# Designing a minibinder against Coq4

The target is the coenzyme Q (ubiquinone) biosynthesis protein Coq4 from Verrucomicrobiales.

Target sequence: MPTYHPGLQQFLIPLSAGEMTLQSALDTLLEIGNTSDEVPWIVKIMENPSFDFPPFSMFKGRVSLFQHDCIHLVLGRGTTLIDEAFTIGFTMGSSHEMSTMAAKLFGYVAGHWYPKAYRFPSAAQRVYKDAMHLGMVSNSVPLEEVDYRPLLHLTLAEVRSHLGIETELLRSYYRVEAERNPSVEACQRLLS

Starting binder sequence: QFELSDEYKKEIIEFLKEFIPALESFLEYLKNNKDDDENADEEIRELKEMIKQVKDLVKKLEQ

Predicted starting complex, target first:
């Protein structure tokens, strides 16, 4: 997935589209921009569970590309950097086993050391921290442990209920996010 | 899948060498911001161990 493909930057299936199946939502995402991309090695390593050995085993919430895409859809987020920050943070928080140092390290690296095209601007860094806390306090199951394939035929509303995703908690935060970021379209559209 | 081609192995080494300065920068950040975190000493200890492990991994891969 190219992070900055124009069609992908416009992509969003909002929380209000709860009658859509997970399969239909996934098909919509995949039709827009499934081109090979030049993903930096830091992103490949952080997303690939096969690098689950010391020291990298401290990073909880790592997911396959398929799981990653499903989680974006379940959380009602698009594919911009700020959407990625929320999705990653919430997923890490849902694990409930993430060490404080590891969470701080990830945020620091993403905000200061990632290549410019992937670097989290200050708004995304704030969203990452907020999403981490939301995931930690939510009733969500650990999202990195879910097998999404048997869920593909369910509606997004049914998937959210099954996973313990509290839609009104997300709406409440997305309202705050939109108020804090009045000039960021990716934040303004979340409650559409 | 872990039996990496020489090309992938080289790419991992290059990443790890770039990651070390990031870890060391974060270590200095933690040291300079101790006042806000009663667990700072433990986090610093964990991070020093991580830095050592990454450096040792690079040496192992370069053999």
């Amino acid at each position: 997935m190219p992070t900055y493909h124009p069609g992908l930057q416009q992509f969003l299936i909002p929380l209000s589209a709860g009658e859509m199946t997970l399969q239909s939502a996934l098909d919509t995402l995949l039709e827009i921009g499934n081109t090979s991309d030049e993903v930096p090695w830091i992103v490949k390593i952080m997303e690939n569970p096969s690098f689950d050995f010391p020291p990298f085993s401290m990073f909880k919430g790592r997911v396959s590309l398929f799981q990653h895409d499903c989680i974006h859809l379940v959380l009602g987020r698009g594919t911009t950097l700020i959407d990625e920050a929320f999705t990653i943070g919430f997923t890490m928080g849902s694990s409930h086993e993430m060490s404080t140092m590891a969470a701080k390290l990830f945020g620091y690296v993403a905000g200061h050391w990632y290549p410019k095209a992937y670097r989290f601007p200050s708004a995304a860094q704030r969203v990452y921290k907020d999403a981490m806390h939301l995931g930690m306090v939510s009733n969500s199951v650990p999202l990195e442990e879910v097998d999404y394939r048997p869920l593909l035929h369910l509606t997004l509303a049914e998937v959210r209920s099954h996973l313990g995703i509290e839609t009104e908690l997300l709406r409440s935060y997305y309202r705050v996010e939109a108020e804090r970021n009045p000039s960021v379209e990716a934040c303004q559209r979340l409650l559409s | 899948q872990f039996e990496l081609s020489d090309e992938y192995k080289k790419e991992i080494i290059e990443f790890l060498k770039e990651f070390i300065p990031a870890l060391e920068s974060f270590l200095e950040y933690l040291k300079n911001n101790k006042d806000d975190d009663e667990n700072a000493d433990e986090e610093i200890r964990e991070l020093k161990e991580m830095i050592k492990q990454v450096k040792d991994l690079v040496k192992k891969l370069e053999q």

Every structure and binding effect described here is a computational prediction, not a measurement.

## The first helix and the target's tryptophans

What happens with the binder swaps A22E and L47F, when A22 rests against the target's W113 and L47 against its M101? The variant scores far below the starting design, which remains the reference, the best design so far. No reliable bound structure emerges. A charged glutamate may fit poorly against the tryptophan, or phenylalanine may crowd the methionine.

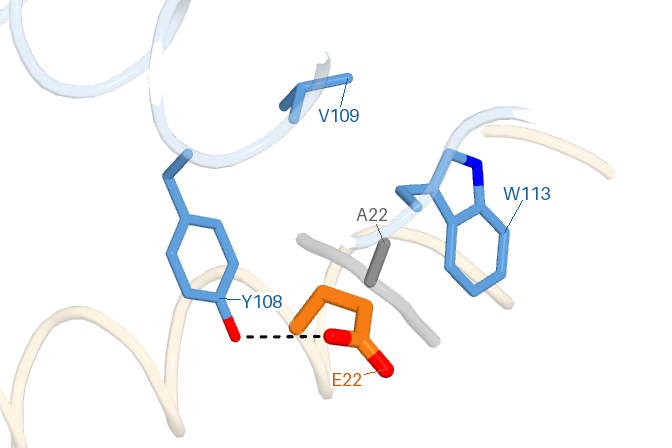
A22E near the target's Y108, V109 and W113, with the old side chain in gray, the new one in orange and target residues in blue. Each close-up shows one of several predicted models, with close polar atoms joined by dashes; a bond that most other predictions lack is treated as absent in the text.

How about A22P at that same contact, together with E18D at a position that only grazes the target's W113? The pair is predicted to diminish binding sharply, and the binder's placement becomes uncertain. Proline is the likelier cause, since it lacks the backbone hydrogen a helix uses for bonding and here directly follows the binder's P21.

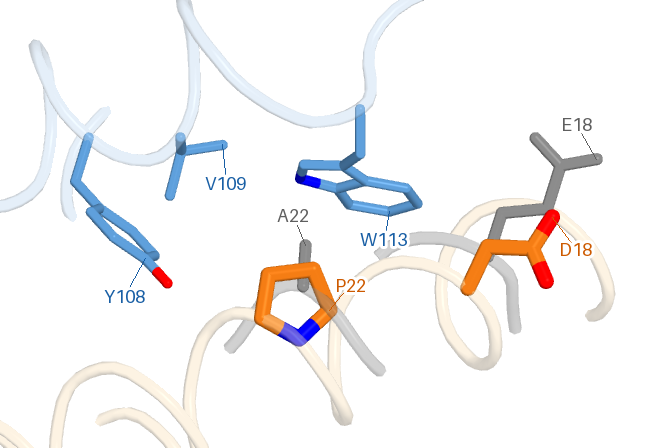
A22P and E18D beside the target's Y108, V109 and W113.

Y8, E11 and F15 all meet the target's W41, with F15 also reaching its I42 and I45, while the binder's Q53 lies on the target's P55. What do Y8M, E11D, F15R and Q53L do together? The modelled interaction gets much weaker, leaving no trustworthy contacts to read. Removing two aromatic rings and bringing a charge to a greasy patch is a plausible explanation.

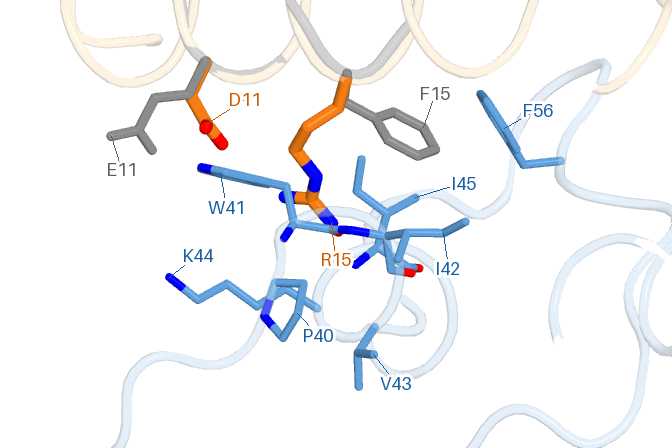
F15R and E11D, overlaid on the earlier pose, near the target's W41, I42 and I45.

## Around the target's P55 and Y108

What follows from I12L and M50F, where I12 touches the target's W41 and M50, on the second helix, sits among its P55, M58, F59 and L105? This trial scores above the reference and replaces it. L12 adds the target's F53, and F50 keeps methionine's partners while adding the target's F56, although the binder's S25 loses a hydrogen bond to the target's Y108. Either swap could help by covering more hydrophobic surface.

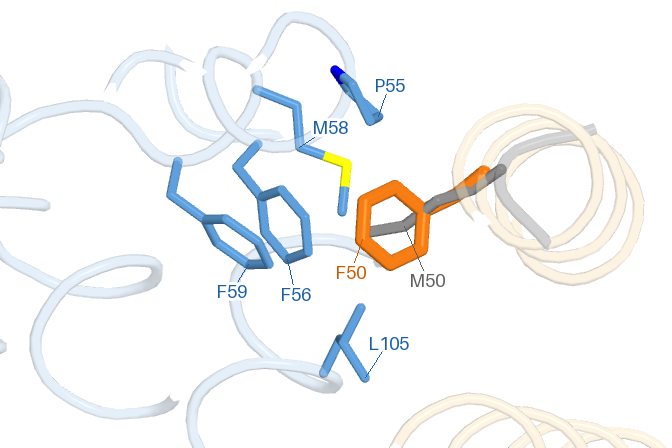
M50F among the target's P55, F56, M58, F59 and L105.

S25 now only brushes the target's Y108, and L57 leans on its F53. How do S25E and L57M fare? They are predicted to boost binding, and both carry forward. E25 hydrogen-bonds to the target's Y108, while M57 spans its F53 and P55. In each case, a longer side chain seems to close a gap.

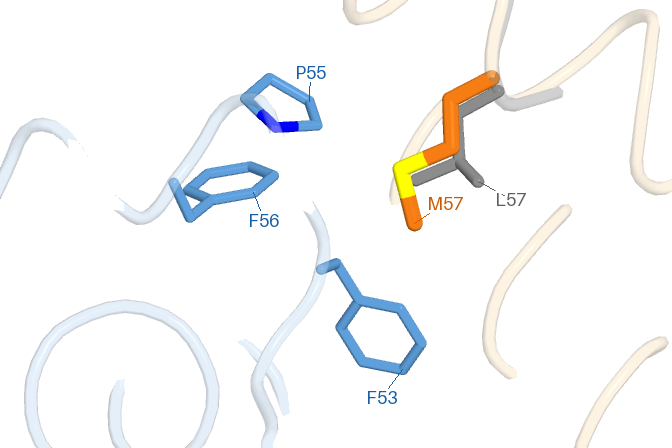
L57M beside the target's F53, P55 and F56.

What if L47K and F50E replace the leucine on the target's M101 and the ring among its P55, F56, M58 and L105? The result falls far below the reference, with no dependable binding position. Burying charges in this nonpolar area probably strips them of water without offering anything in return.

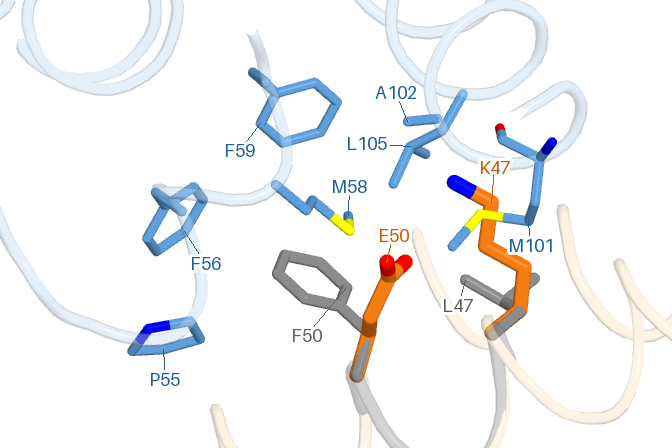
F50E and L47K, overlaid on the earlier pose, near the target's P55, F56, M101 and L105.

What comes of F50L in that hydrophobic cluster, combined with E25G, N39D and E43D? Beforehand, E25 bonds to the target's Y108, N39 skims its T100, and E43 meets its T100 and M101 and forms a salt bridge with its K104. Predicted binding drops steeply. D43 keeps the salt bridge, but G25 loses the hydrogen bond and L50 holds only the target's P55 and M58. Thinner packing and a helix-loosening glycine may both contribute.

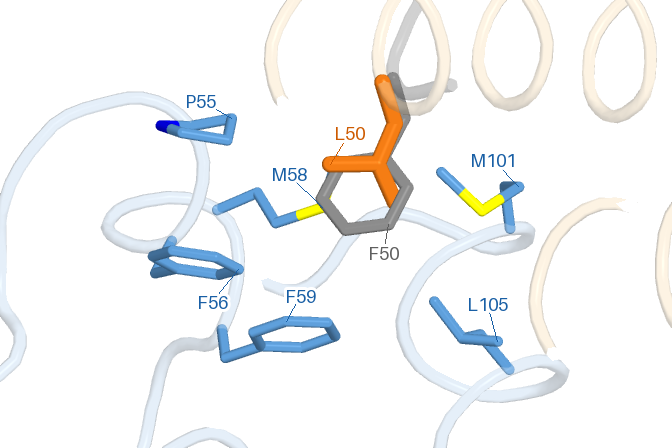
F50L with the target's P55, F56, M58, F59, M101 and L105.

How do two tyrosines fare, E11Y against the target's W41 and F50Y in the cluster around its P55? The modelled interaction becomes much weaker. Y11 keeps the tryptophan contact, though the binder's L12 and F15 lose theirs. Y50 hydrogen-bonds to the backbone of the target's P55 but leaves its F56. Accommodating the hydroxyl may disturb more packing than the new bond repays.

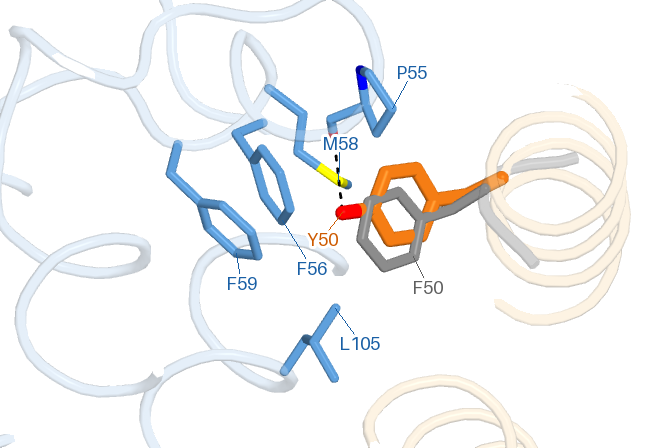
F50Y among the target's P55, F56, M58, F59 and L105.

## Along the target's helix from T100 to W113

F26 lies across the target's K104, L105 and Y108, and E18 is at the fringe of its W113. What is the effect of E18F with F26K? The variant scores far below the reference and cannot be placed with confidence. A likely reason is that K26 removes a broad ring and puts a positive charge beside the target's own K104.

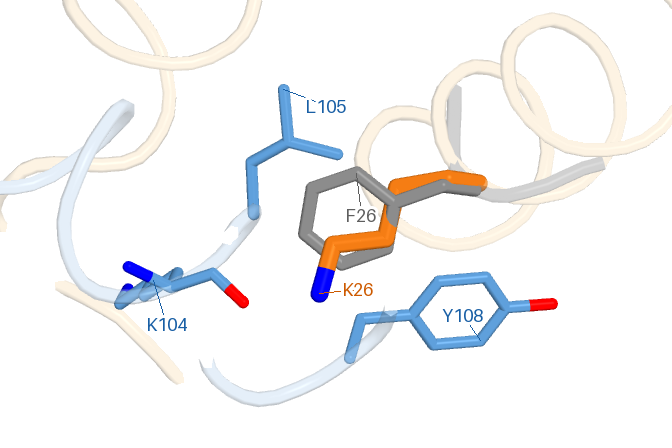
F26K, overlaid on the earlier pose, beside the target's K104, L105 and Y108.

What about F15Y, E18Q, E43D and L47A? Here F15 covers the target's W41, I42 and I45, E18 hardly reaches its W113, E43 engages its T100, M101 and K104, and L47 touches its M101. The modelled interaction gets stronger, and all four swaps enter the reference.

Y15 and Q18 both contact the target's W41, as the binder's F19 now does. D43 retains the salt bridge and hydrogen-bonds to the backbone of the target's M101, which A47 still touches. Short aspartate is well suited to exposed backbone at the start of a helix, and alanine may allow a closer approach. Still, E43D also appeared in a much poorer variant, so it cannot take the credit alone.

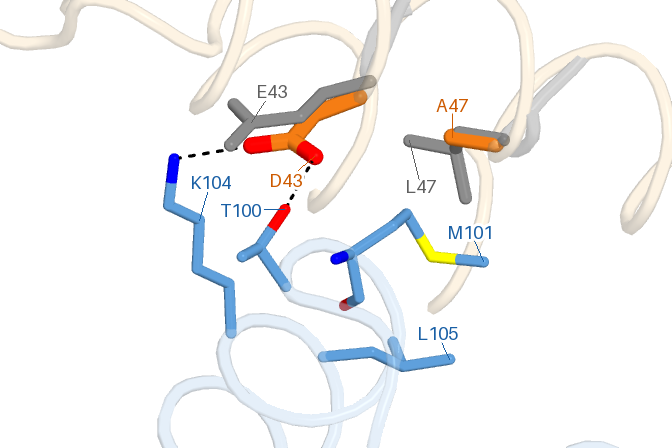
E43D and L47A beside the target's T100, M101, K104 and L105.

P21 makes only glancing contact with the target's W113, and the binder's N32 has no consistent partner. Where do P21I and N32D lead? They score above the reference and are both kept. I21 settles against the tryptophan, while D32 still makes no lasting contact. Added packing and the removal of a mid-helix proline could explain the gain, though the trial does not separate the swaps.

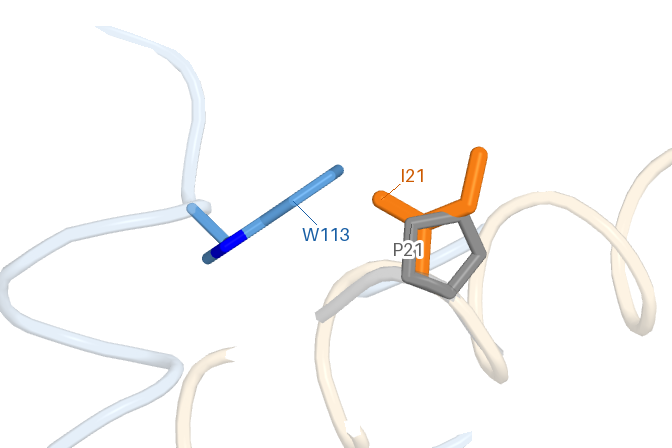
P21I next to the target's W113.

How does the binder respond to F26H and E46D, when both original residues touch the target's M101 and F26 also spans its K104, L105 and Y108? The swaps are predicted to diminish binding greatly, and no credible complex results. Histidine is aromatic but smaller and more polar than phenylalanine, so, as with lysine, lost hydrophobic surface may be the problem.

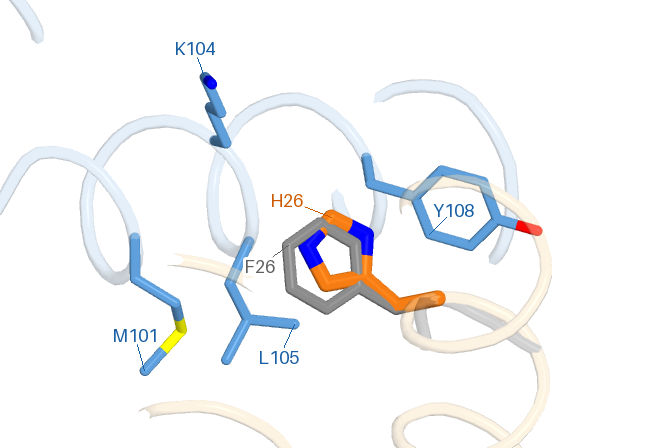
F26H, overlaid on the earlier pose, among the target's M101, K104, L105 and Y108.

And I21F with E46Q, at positions touching the target's W113 and M101 respectively? The variant scores about level with the reference, which stays in place. Each new residue keeps its predecessor's partner, suggesting that position 21 accepts a larger hydrophobe and position 46 does not need a charge.

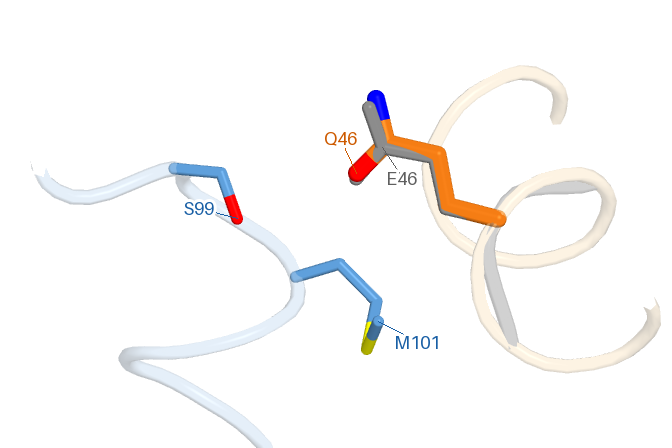
E46Q near the target's S99 and M101.

## Across the face from the target's W41 to K104

Y15 rests on the target's W41, while L30 just skirts its K104. What do Y15L and L30E bring? The modelled interaction gets weaker. L15 still meets the tryptophan and E30 gains a salt bridge to the lysine, but the binder's L12 and V54 lose the target's F53 and F56. The new charge pair apparently does not make up for poorer packing.

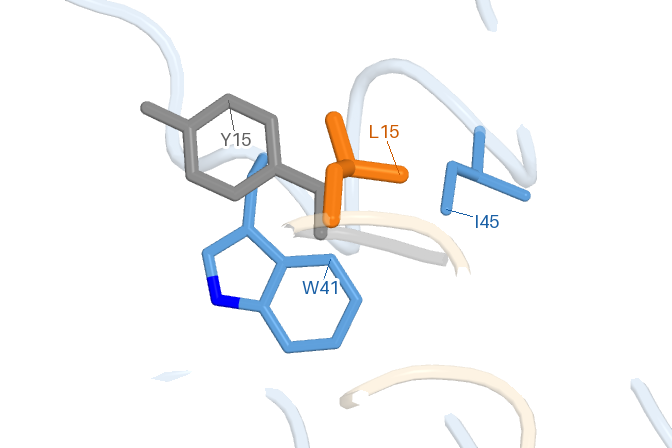
Y15L beside the target's W41 and I45.

What changes with F19L and E25D, given that F19 touches the target's W41, I45, M46 and F56, and E25 lies against its Y108 and bonds to its W113? This pair scores below the reference. D25 hydrogen-bonds to both of glutamate's partners, but L19 no longer reaches the target's M46. Leucine may be too small to fill the space the ring occupied.

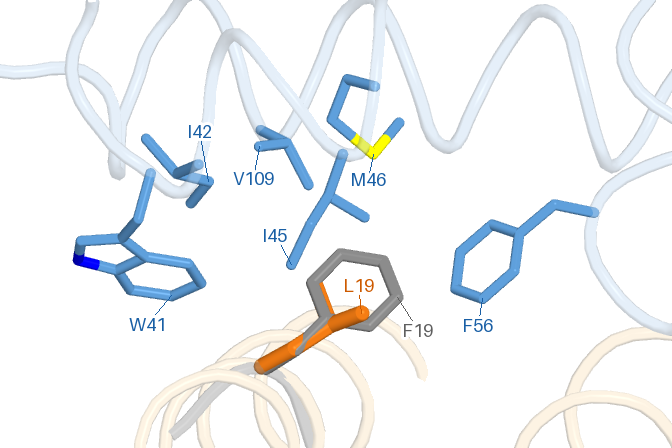
F19L among the target's W41, I45, M46 and F56.

Q18 contacts the target's W41, and D43 holds both the backbone of its M101 and the charge of its K104. What happens under Q18E and D43G? Binding is predicted to diminish greatly. E18 leaves its partner and only grazes the target's W113, while G43 loses both the hydrogen bond and the salt bridge. Those polar links are probably the larger loss, since earlier references also carried E18.

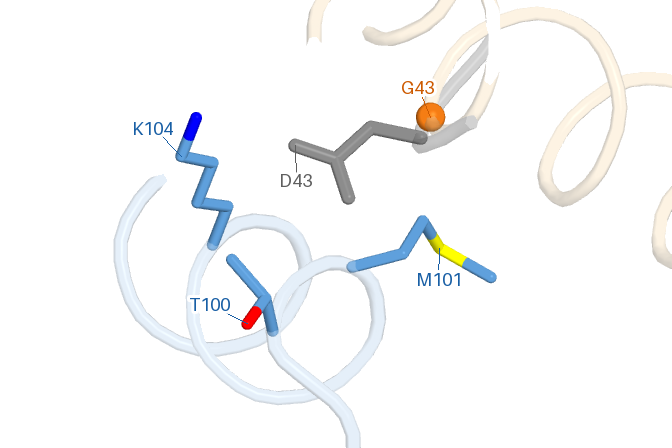
D43G beside the target's T100, M101 and K104.

How do Y15F, E25A, Y29R and D43K fare, replacing contacts with the target's W41, W113, Y108 and K104 respectively? The variant lands far below the reference, and its bound arrangement is unresolved. The charge reversal is a natural suspect, because it turns a salt bridge into two neighbouring lysines, but the other swaps may add to the cost.

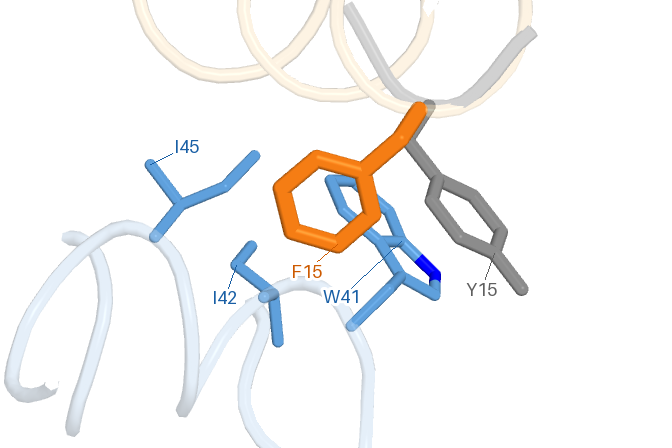
Y15F, overlaid on the earlier pose, near the target's W41, I42 and I45.

L23 touches the target's L105, Y29 its Y108, F50 the cluster around its F56, and M57 its F53 and P55. What results from L23A, Y29E, F50L and M57R? The modelled interaction is far weaker. The binder shifts: E29 stays on the target's Y108, but L50 moves to its P54 and M101, and A23 and R57 make only faint contact. Losing several hydrophobic supports at once probably lets the helices slide.

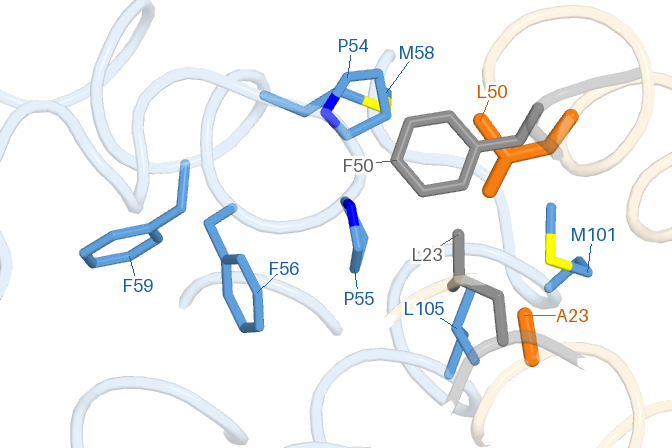
F50L and L23A near the target's P54, P55, F56, M101 and L105.

## The whole interface

The best design is the reference established by P21I and N32D, which also carries I12L, F15Y, E18Q, S25E, E43D, L47A, M50F and L57M. It scores far above the start, and its interface is predicted with confidence.

Final binder sequence: QFELSDEYKKELIEYLKQFIIALEEFLEYLKDNKDDDENADEDIREAKEFIKQVKDMVKKLEQ

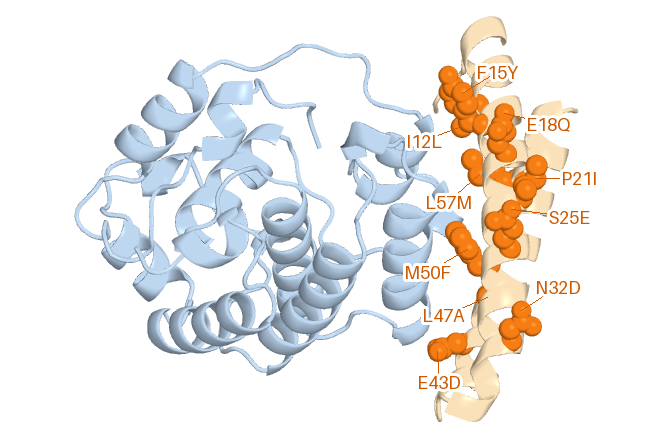
The final complex, with the target in pale blue, the binder in pale orange and side chains that differ from the start as orange spheres.

Every trial combines swaps, so preferences at single positions are inferences. The predictions favor a core of three binder phenylalanines: F19 against the target's W41, I45, M46 and F56, F26 along its M101, K104, L105 and Y108, and F50 in the cluster around its P55. Around that core, they favor an aromatic residue at position 15 for the target's W41, hydrophobic residues at 12 and 57 for its F53, and a hydrophobe at 21 with a small alanine at 22 for its W113.

Among polar contacts, they favor an acid at binder position 43 to pair with the target's K104, and a hydrogen-bond acceptor at 25 near its Y108 and W113. They disfavor designs that put charges into the hydrophobic core, shrink its rings or make them more polar, place proline or glutamate at 22, or remove the acid at 43. On this surface, an extra hydrogen bond or salt bridge is not expected to compensate for lost hydrophobic packing.